User: What surface does this minibinder cover on the nuclease from Mycoplasmopsis meleagridis?

Target: MISLISLLFITSSCNNNFDKPFYKIVSNEIWDIHDGDTFKVTKNKQNYTIRLFGIDTPEINFVKNKIKTNYAIKARTFTENFLKNSPIELTYLKKDFYGRYVCLVKNSKNEDLVYKIALNGFGIVRYADDENYKNPFYIADEELKVYIQKLMTAEKIAKKNKIGIWSNEKLYTKIYS

Starting binder: MSERKLTEEERKIVLDMLEKIDAAMKALEDIIIELEDDDDGGSGENKERIEQAEEELERYSAVEEYLDRLLRAN

The two are predicted to dock like this:
């Protein structure tokens, strides 16, 4: 009795965090790719701002720092190219303080946008903590904790291979200071 | 008539240009970082050289974007 109920809850817990209302879209429903980690979707005449989970790409804006701007454009271009492989599957996780829909994103080839951004050095793993429960970005979901470790591994690979943001050891402070 | 299809030869040329542009942009980034780090005591000592390198970086970035779009269309 108890073990059967526990098995059902474990199975449900693993799947429930990733089922949300508008999780499949086509490329023409995506329109404002603001930067590498943020884009807008229009679905059923409603506009939604999608924020990628666990990744922070350089800000795309009219800043003094040309190196930061260059990497922001690279990250945005990567996301633009990724999102052309429709249909796009959005996995809704939560709504943030700004009203953005924090999501995981997969394309028609089952490729993971957040993972690919980290692996190619277009962004850093940020806003996700699997250790300190007092951090406002703490993640309690065990399946999502496993995913965070996957992202951190991708970032470590990008660092080791000196890819993108990691191609010069001083770029991090120029881009994220 | 925005974009025509690239031939295989043209596509290979564009990929080669992108590789060279990426190398040039990385070299410019390294120069900017070193000049900013080496700016000892003088705000004007390396400022003109940094600005020139930044302008070149910006030009390469615009060309990179254009070529990336060209490849996406093909």
């Amino acid at each position: 009795m108890i073990s059967l109920i526990s098995l059902l809850f474990i199975t449900s817990s693993c799947n429930n965090n990733f089922d949300k209302p508008f999780y499949k879209i086509v490329s023409n429903e995506i329109w404002d790719i603001h930067d590498g980690d943020t884009f807008k979707v229009t679905k059923n005449k409603q506009n939604y701002t999608i924020r990628l989970f666990g990744i922070d790409t350089p800000e795309i804006n009219f800043v003094k720092n040309k190196i930061k701007t260059n990497y922001a454009i690279k990250a945005r271009t990567f996301t633009e190219n990724f999102l052309k492989n429709s249909p796009i599957e959005l996995t809704y996780l939560k709504k943030d303080f700004y009203g953005r829909y924090v999501c995981l994103v997969k394309n028609s080839k089952n490729e993971d946008l957040v993972y690919k951004i980290a692996l190619n050095g277009f962004g850093i793993v940020r806003y996700a903590d699997d250790e300190n429960y007092k951090n406002p970005f703490y993640i309690a979901d065990e399946e999502l904790k496993v995913y965070i470790q996957k992202l951190m591994t991708a970032e470590k690979i990008a660092k080791k291979n000196k890819i993108g943001i990691w191609s010069n050891e001083k770029l991090y402070t120029k881009i994220y200071s | 008539m925005s974009e025509r299809k690239l031939t295989e030869e043209e596509r290979k040329i564009v990929l080669d240009m992108l590789e060279k542009i990426d190398a040039a942009m990385k070299a410019l980034e390294d120069i900017i970082i070193e000049l900013e780090d080496d700016d000892d005591g003088g705000s004007g000592e390396n400022k003109e050289r940094i600005e020139q390198a930044e302008e070149e970086l910006e030009r390469y970035s615009a060309v990179e974007e254009y070529l990336d779009r060209l490849l996406r269309a093909n």

Reply: It covers a lysine-rich, mostly helical surface spanning target Lys66 to Lys84 and Asn168 to Lys174. The binder's first helix reaches both stretches, while its second lies along the longer one. All structures and outcomes here are computed predictions, judged at the interface, rather than measurements.

User: What does D22Q+K26Q+E54D+E64K do?

Reply: Predicted affinity falls sharply. Binder Asp22 and Glu64 originally form salt bridges with target Lys74, while binder Glu54 rests against target Lys66 and binder Lys26 grazes target Ser167. The candidate has no reliable placement. Removing both acidic partners of target Lys74 may contribute, but no edit is isolated.

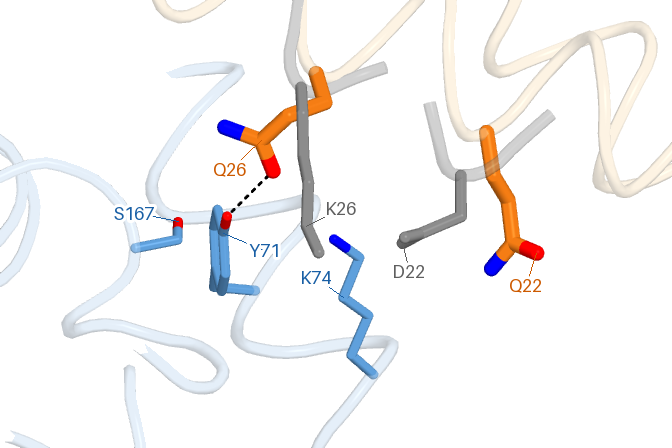
K26Q and D22Q beside target Tyr71, Lys74 and Ser167, with old side chains gray, new ones orange and target residues blue. Here and below, any dashes link polar atoms that lie close in one sampled model; a bond that most other predictions lack is treated as absent in the text.

User: And E29V+I33V+E36N+R72Y?

Reply: This is expected to be a much weaker binder. In the baseline, binder Glu29 hydrogen-bonds to target Asn70 and Tyr71, and binder Ile33 nestles against target Ile67, Leu171 and their neighbours. Binder Glu36 and Arg72 meet target Lys174 and Asn81, respectively. The new arrangement is too uncertain to show which change matters.

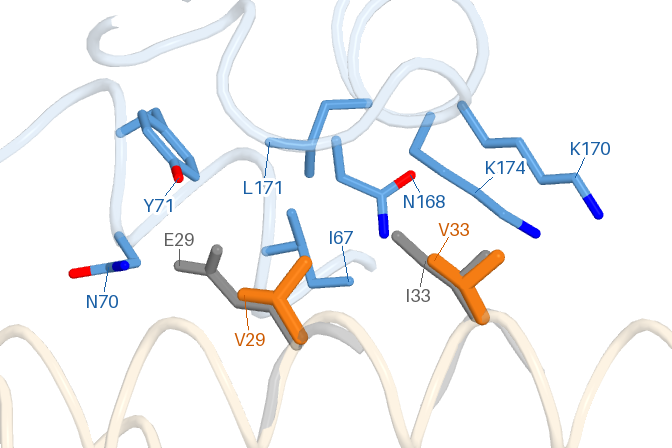
E29V and I33V overlaid on the baseline pose, near target Ile67, Asn70, Tyr71 and Leu171.

User: What about S61I?

Reply: Computed binding goes up. On the binder's second helix, Ser61 hydrogen-bonds to target Asn70, whereas isoleucine packs against target Phe62 and Asn70. Binder Glu29, Leu57 and Glu58 also gain packing with target Ile67, Lys66 and Phe62, respectively. A branched hydrocarbon probably suits the nearby aromatic ring better than a small hydroxyl. This candidate becomes the baseline.

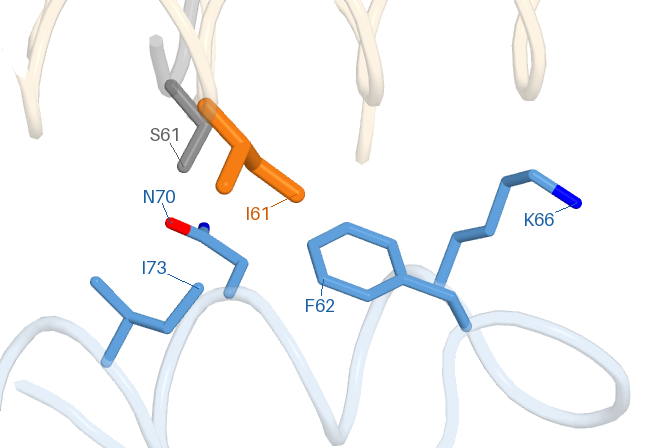
S61I beside target Phe62, Lys66, Asn70 and Ile73.

User: How does D30E+I33T+I61V+E65K fare?

Reply: The modelled interaction gets much weaker. Binder Asp30, Ile33 and Ile61 previously engage target Asn168, Lys170 and Phe62, respectively, and binder Glu65 pairs with target Arg76. Smaller packing groups and a reversed charge could both hurt, though there is no trustworthy pose to check.

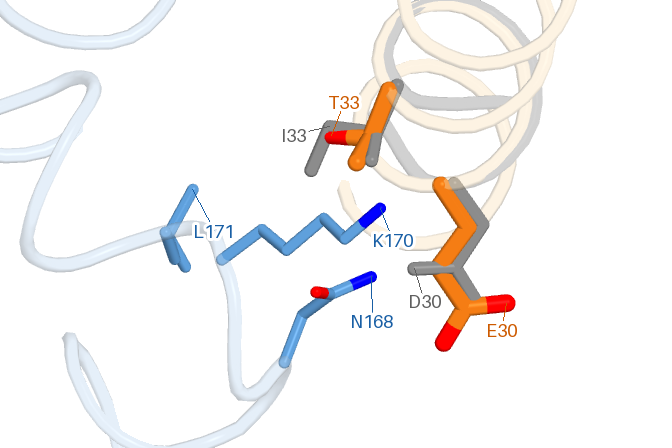
I33T and D30E overlaid on the baseline pose, near target Asn168, Lys170 and Leu171.

User: And I61Q?

Reply: Predicted binding is far weaker. Glutamine touches target Ile73 instead of Phe62 and Asn70, and the neighbouring packing gained with isoleucine disappears. With serine also less favored, this position appears to prefer a nonpolar side chain. Binder Ile61 stays.

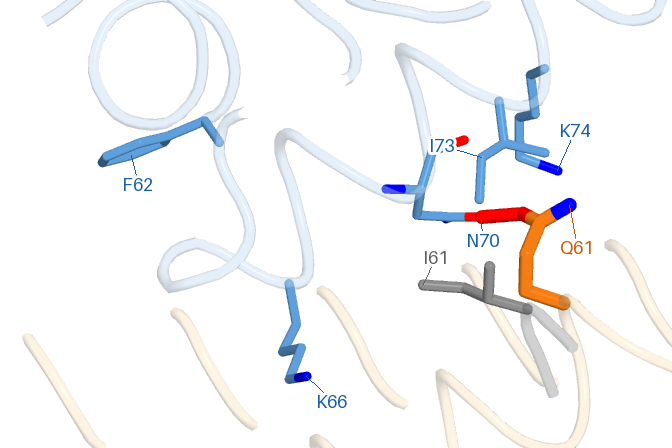
I61Q beside target Phe62, Asn70 and Ile73.

User: What happens with E29Q+I33V+I61R+D68E?

Reply: Computed binding goes down steeply. The baseline residues contact target Tyr71, Lys170, Phe62 and Thr77, respectively, but their replacements cannot be placed with confidence. Arginine may be a poor substitute for binder Ile61 on this positive surface, although the other edits could contribute.

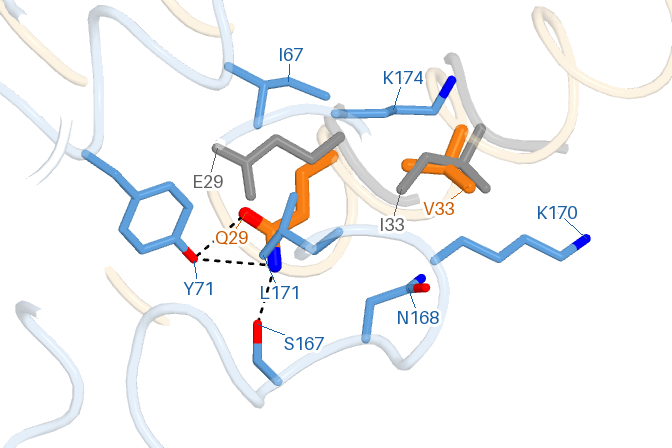
E29Q and I33V near target Ile67, Tyr71, Lys170 and Leu171.

User: How about D37A+E58I+E65S+R72K?

Reply: Predicted affinity falls. Binder positions 37, 58 and 65 lose salt bridges to target Lys170, Lys66 and Arg76, respectively, and position 58 also loses target Phe62. Binder Lys72 keeps arginine's bridge to target Glu80 but not its backbone hydrogen bond with target Lys84. The combined loss of charge pairing is a plausible cause.

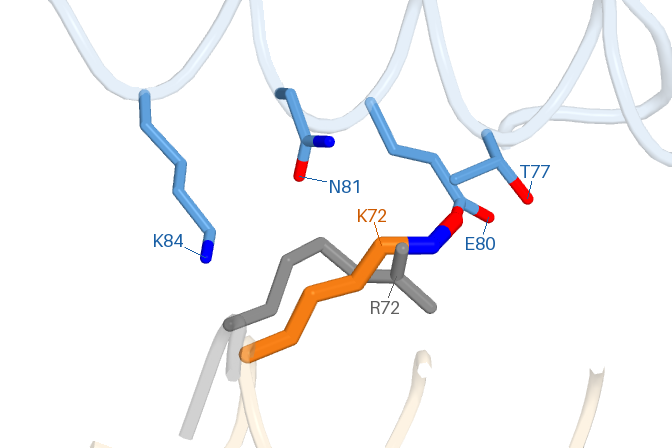
R72K beside target Thr77, Glu80, Asn81 and Lys84.

User: And M25F+E54G+E64R+E65D?

Reply: The candidate is expected to be a far weaker binder. In the baseline, binder Met25 lies against target Asn70, binder Glu54 brushes target Lys66, and binder Glu64 and Glu65 pair with target Lys74 and Arg76. No dependable pose emerges. Arginine might repel target Lys74, and glycine might loosen the binder's helix.

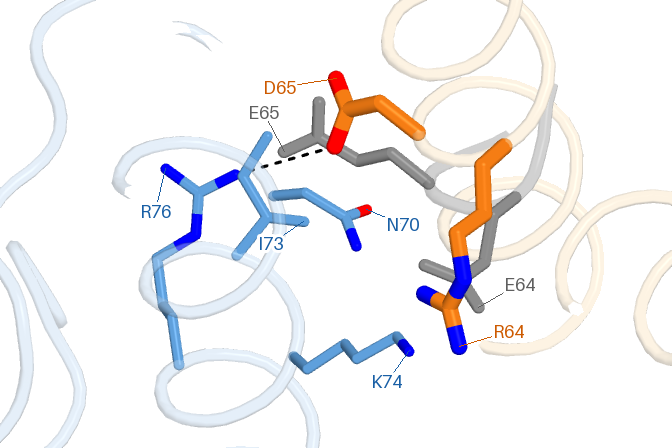
E64R and E65D beside target Asn70, Ile73, Lys74 and Arg76.

User: What does D30Q+I33A+I61D+E64S do?

Reply: Predicted affinity falls a long way. The edits replace the binder's hydrogen-bond partner for target Asn168, its packing groups against target Lys170 and Phe62, and an acid facing target Lys74. Lost packing and charge pairing are plausible causes, but the new contacts are unresolved.

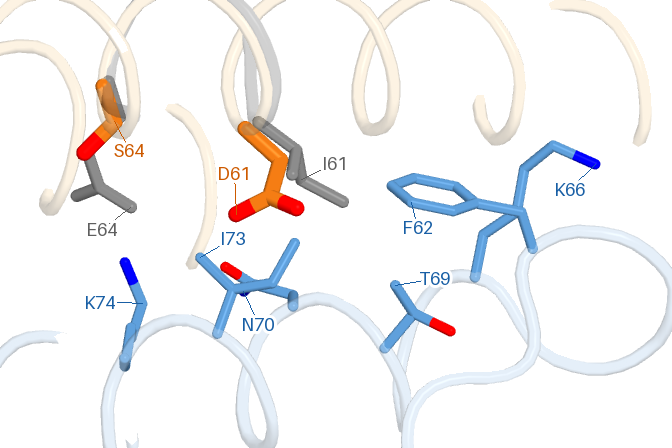
I61D and E64S overlaid on the baseline pose, near target Phe62, Asn70, Ile73 and Lys74.

User: What about E65M?

Reply: Computed binding is about the same. Methionine gives up the salt bridge to target Arg76 but still rests on target Ile73, suggesting that this bridge is dispensable when packing remains. The baseline is unchanged.

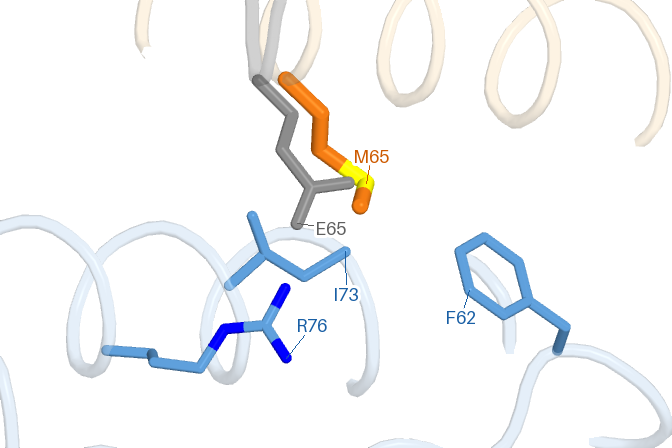
E65M beside target Phe62, Ile73 and Arg76.

User: And E29I?

Reply: Predicted affinity holds roughly steady. Hydrogen bonds to target Asn70 and Tyr71 vanish, while packing against target Ile67 and Tyr71 persists. Nonpolar contact may offset the lost bonds. The edit is not adopted here.

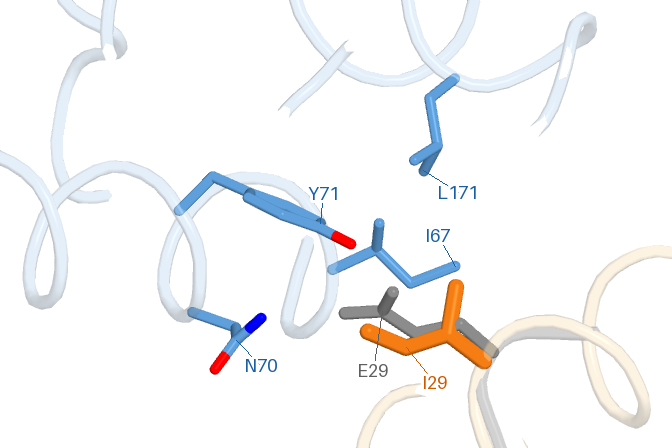
E29I beside target Ile67, Asn70, Tyr71 and Leu171.

User: How does M25Q+D68N fare?

Reply: The modelled interaction gets stronger. Binder Met25 simply leans on target Asn70, whereas Gln25 hydrogen-bonds to target Asn70 and Lys74, as an amide can both donate and accept. Binder Asn68 keeps aspartate's contact with target Thr77, and binder Arg72 loses its packing with target Asn81. The new bonds may explain the gain, but neither edit is isolated. Both enter the baseline.

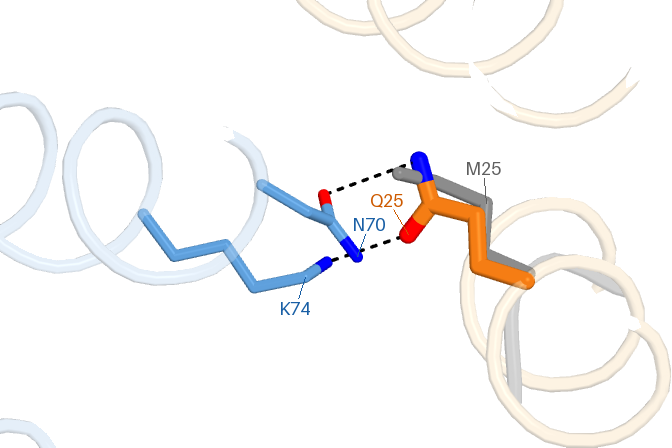
M25Q beside target Asn70 and Lys74.

User: What happens with I32N+E36W+E65K+R72A?

Reply: Predicted binding is much weaker. Binder Asn32 still meets target Ile67, now with a polar group. Binder Trp36, Lys65 and Ala72 lack the former salt bridges to target Lys174, Arg76 and Glu80, respectively. The new lysine sits near the like charge of target Arg76, and alanine hardly reaches target Lys84, which arginine engages closely. These costs probably accumulate.

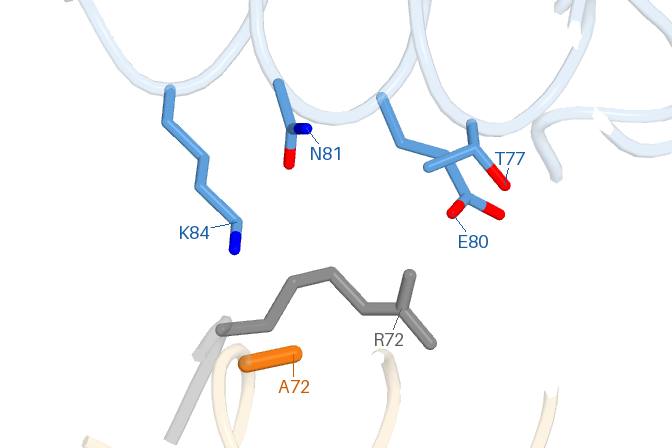
R72A beside target Thr77, Glu80, Asn81 and Lys84.

User: And E29I+D30E+E65M+R72L?

Reply: Predicted affinity rises. Binder Ile29 loses glutamate's hydrogen bonds but fits against target Ile67, Asn70 and Tyr71, while binder Glu30 preserves the bond to target Asn168. Binder Met65 keeps target Ile73 but drops the bridge to target Arg76. Binder Leu72 gives up arginine's polar links and lies along target Glu80, Asn81 and Lys84, and binder Gln25 gains packing with target Asn70.

E29I and E65M are each neutral on the earlier baseline, so the gain may come from the other edits or from the combination. All four are carried forward.

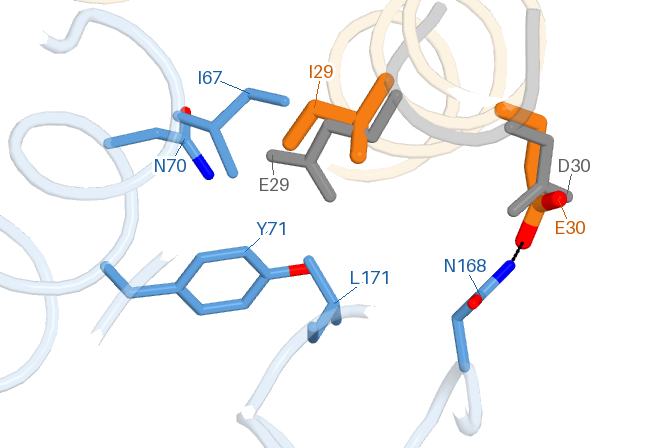
E29I and D30E near target Ile67, Asn70, Tyr71 and Asn168.

User: What about E8A?

Reply: The modelled interaction is essentially unchanged. Neither glutamate nor alanine makes a lasting target contact from this spot early in the binder's first helix, which probably explains it. The baseline keeps Glu8.

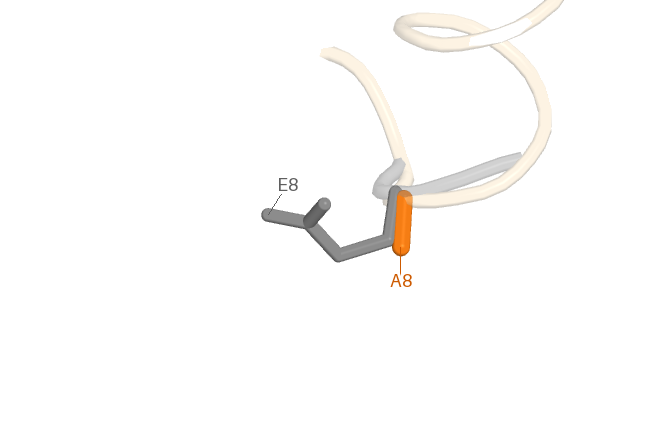
E8A, with no target residue close enough to be drawn.

User: Which design comes out best overall?

Reply: The one carrying M25Q+E29I+D30E+S61I+E65M+D68N+R72L, which is expected to be a much stronger binder than the start and has a confidently predicted interface.

Final binder: MSERKLTEEERKIVLDMLEKIDAAQKALIEIIIELEDDDDGGSGENKERIEQAEEELERYIAVEMYLNRLLLAN

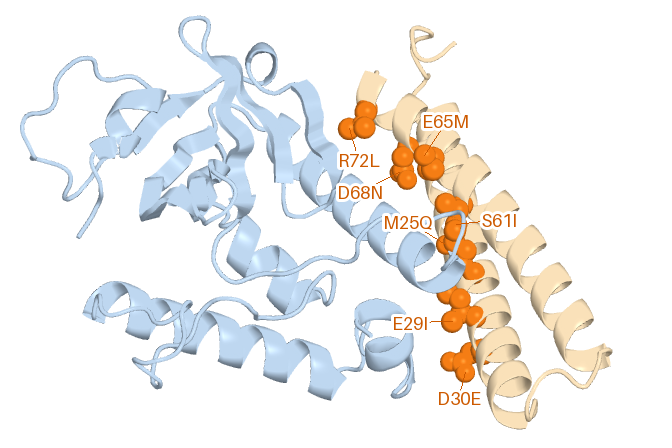
The final complex, with the target pale blue, the binder pale orange and side chains that differ from the start as orange spheres.

User: What does this target want from a binder?

Reply: The predictions favor nonpolar packing bordered by acids and hydrogen-bonding groups. The clearest preference is isoleucine at binder position 61, against target Phe62, Asn70 and Ile73. Binder Ile29, Ile32 and Leu57 gather around target Ile67, and binder Met65 covers target Ile73, although glutamate serves about equally at 29 and 65 in single edits.

Supported only in combination are an amide at binder position 25 for target Asn70 and Lys74, glutamate at 30 for target Asn168, asparagine at 68 for target Thr77, and leucine at 72 along target Glu80, Asn81 and Lys84. The best design also keeps binder Asp22 and Glu64 facing target Lys74, binder Glu36 facing target Lys174, and binder Ile33 and Asp37 against target Lys170.

The predictions argue against polar residues at binder position 61. More tentatively, since these edits come in groups, they disfavor positive charges at 64 or 65, shrinking Ile33, and removing several salt bridges at once.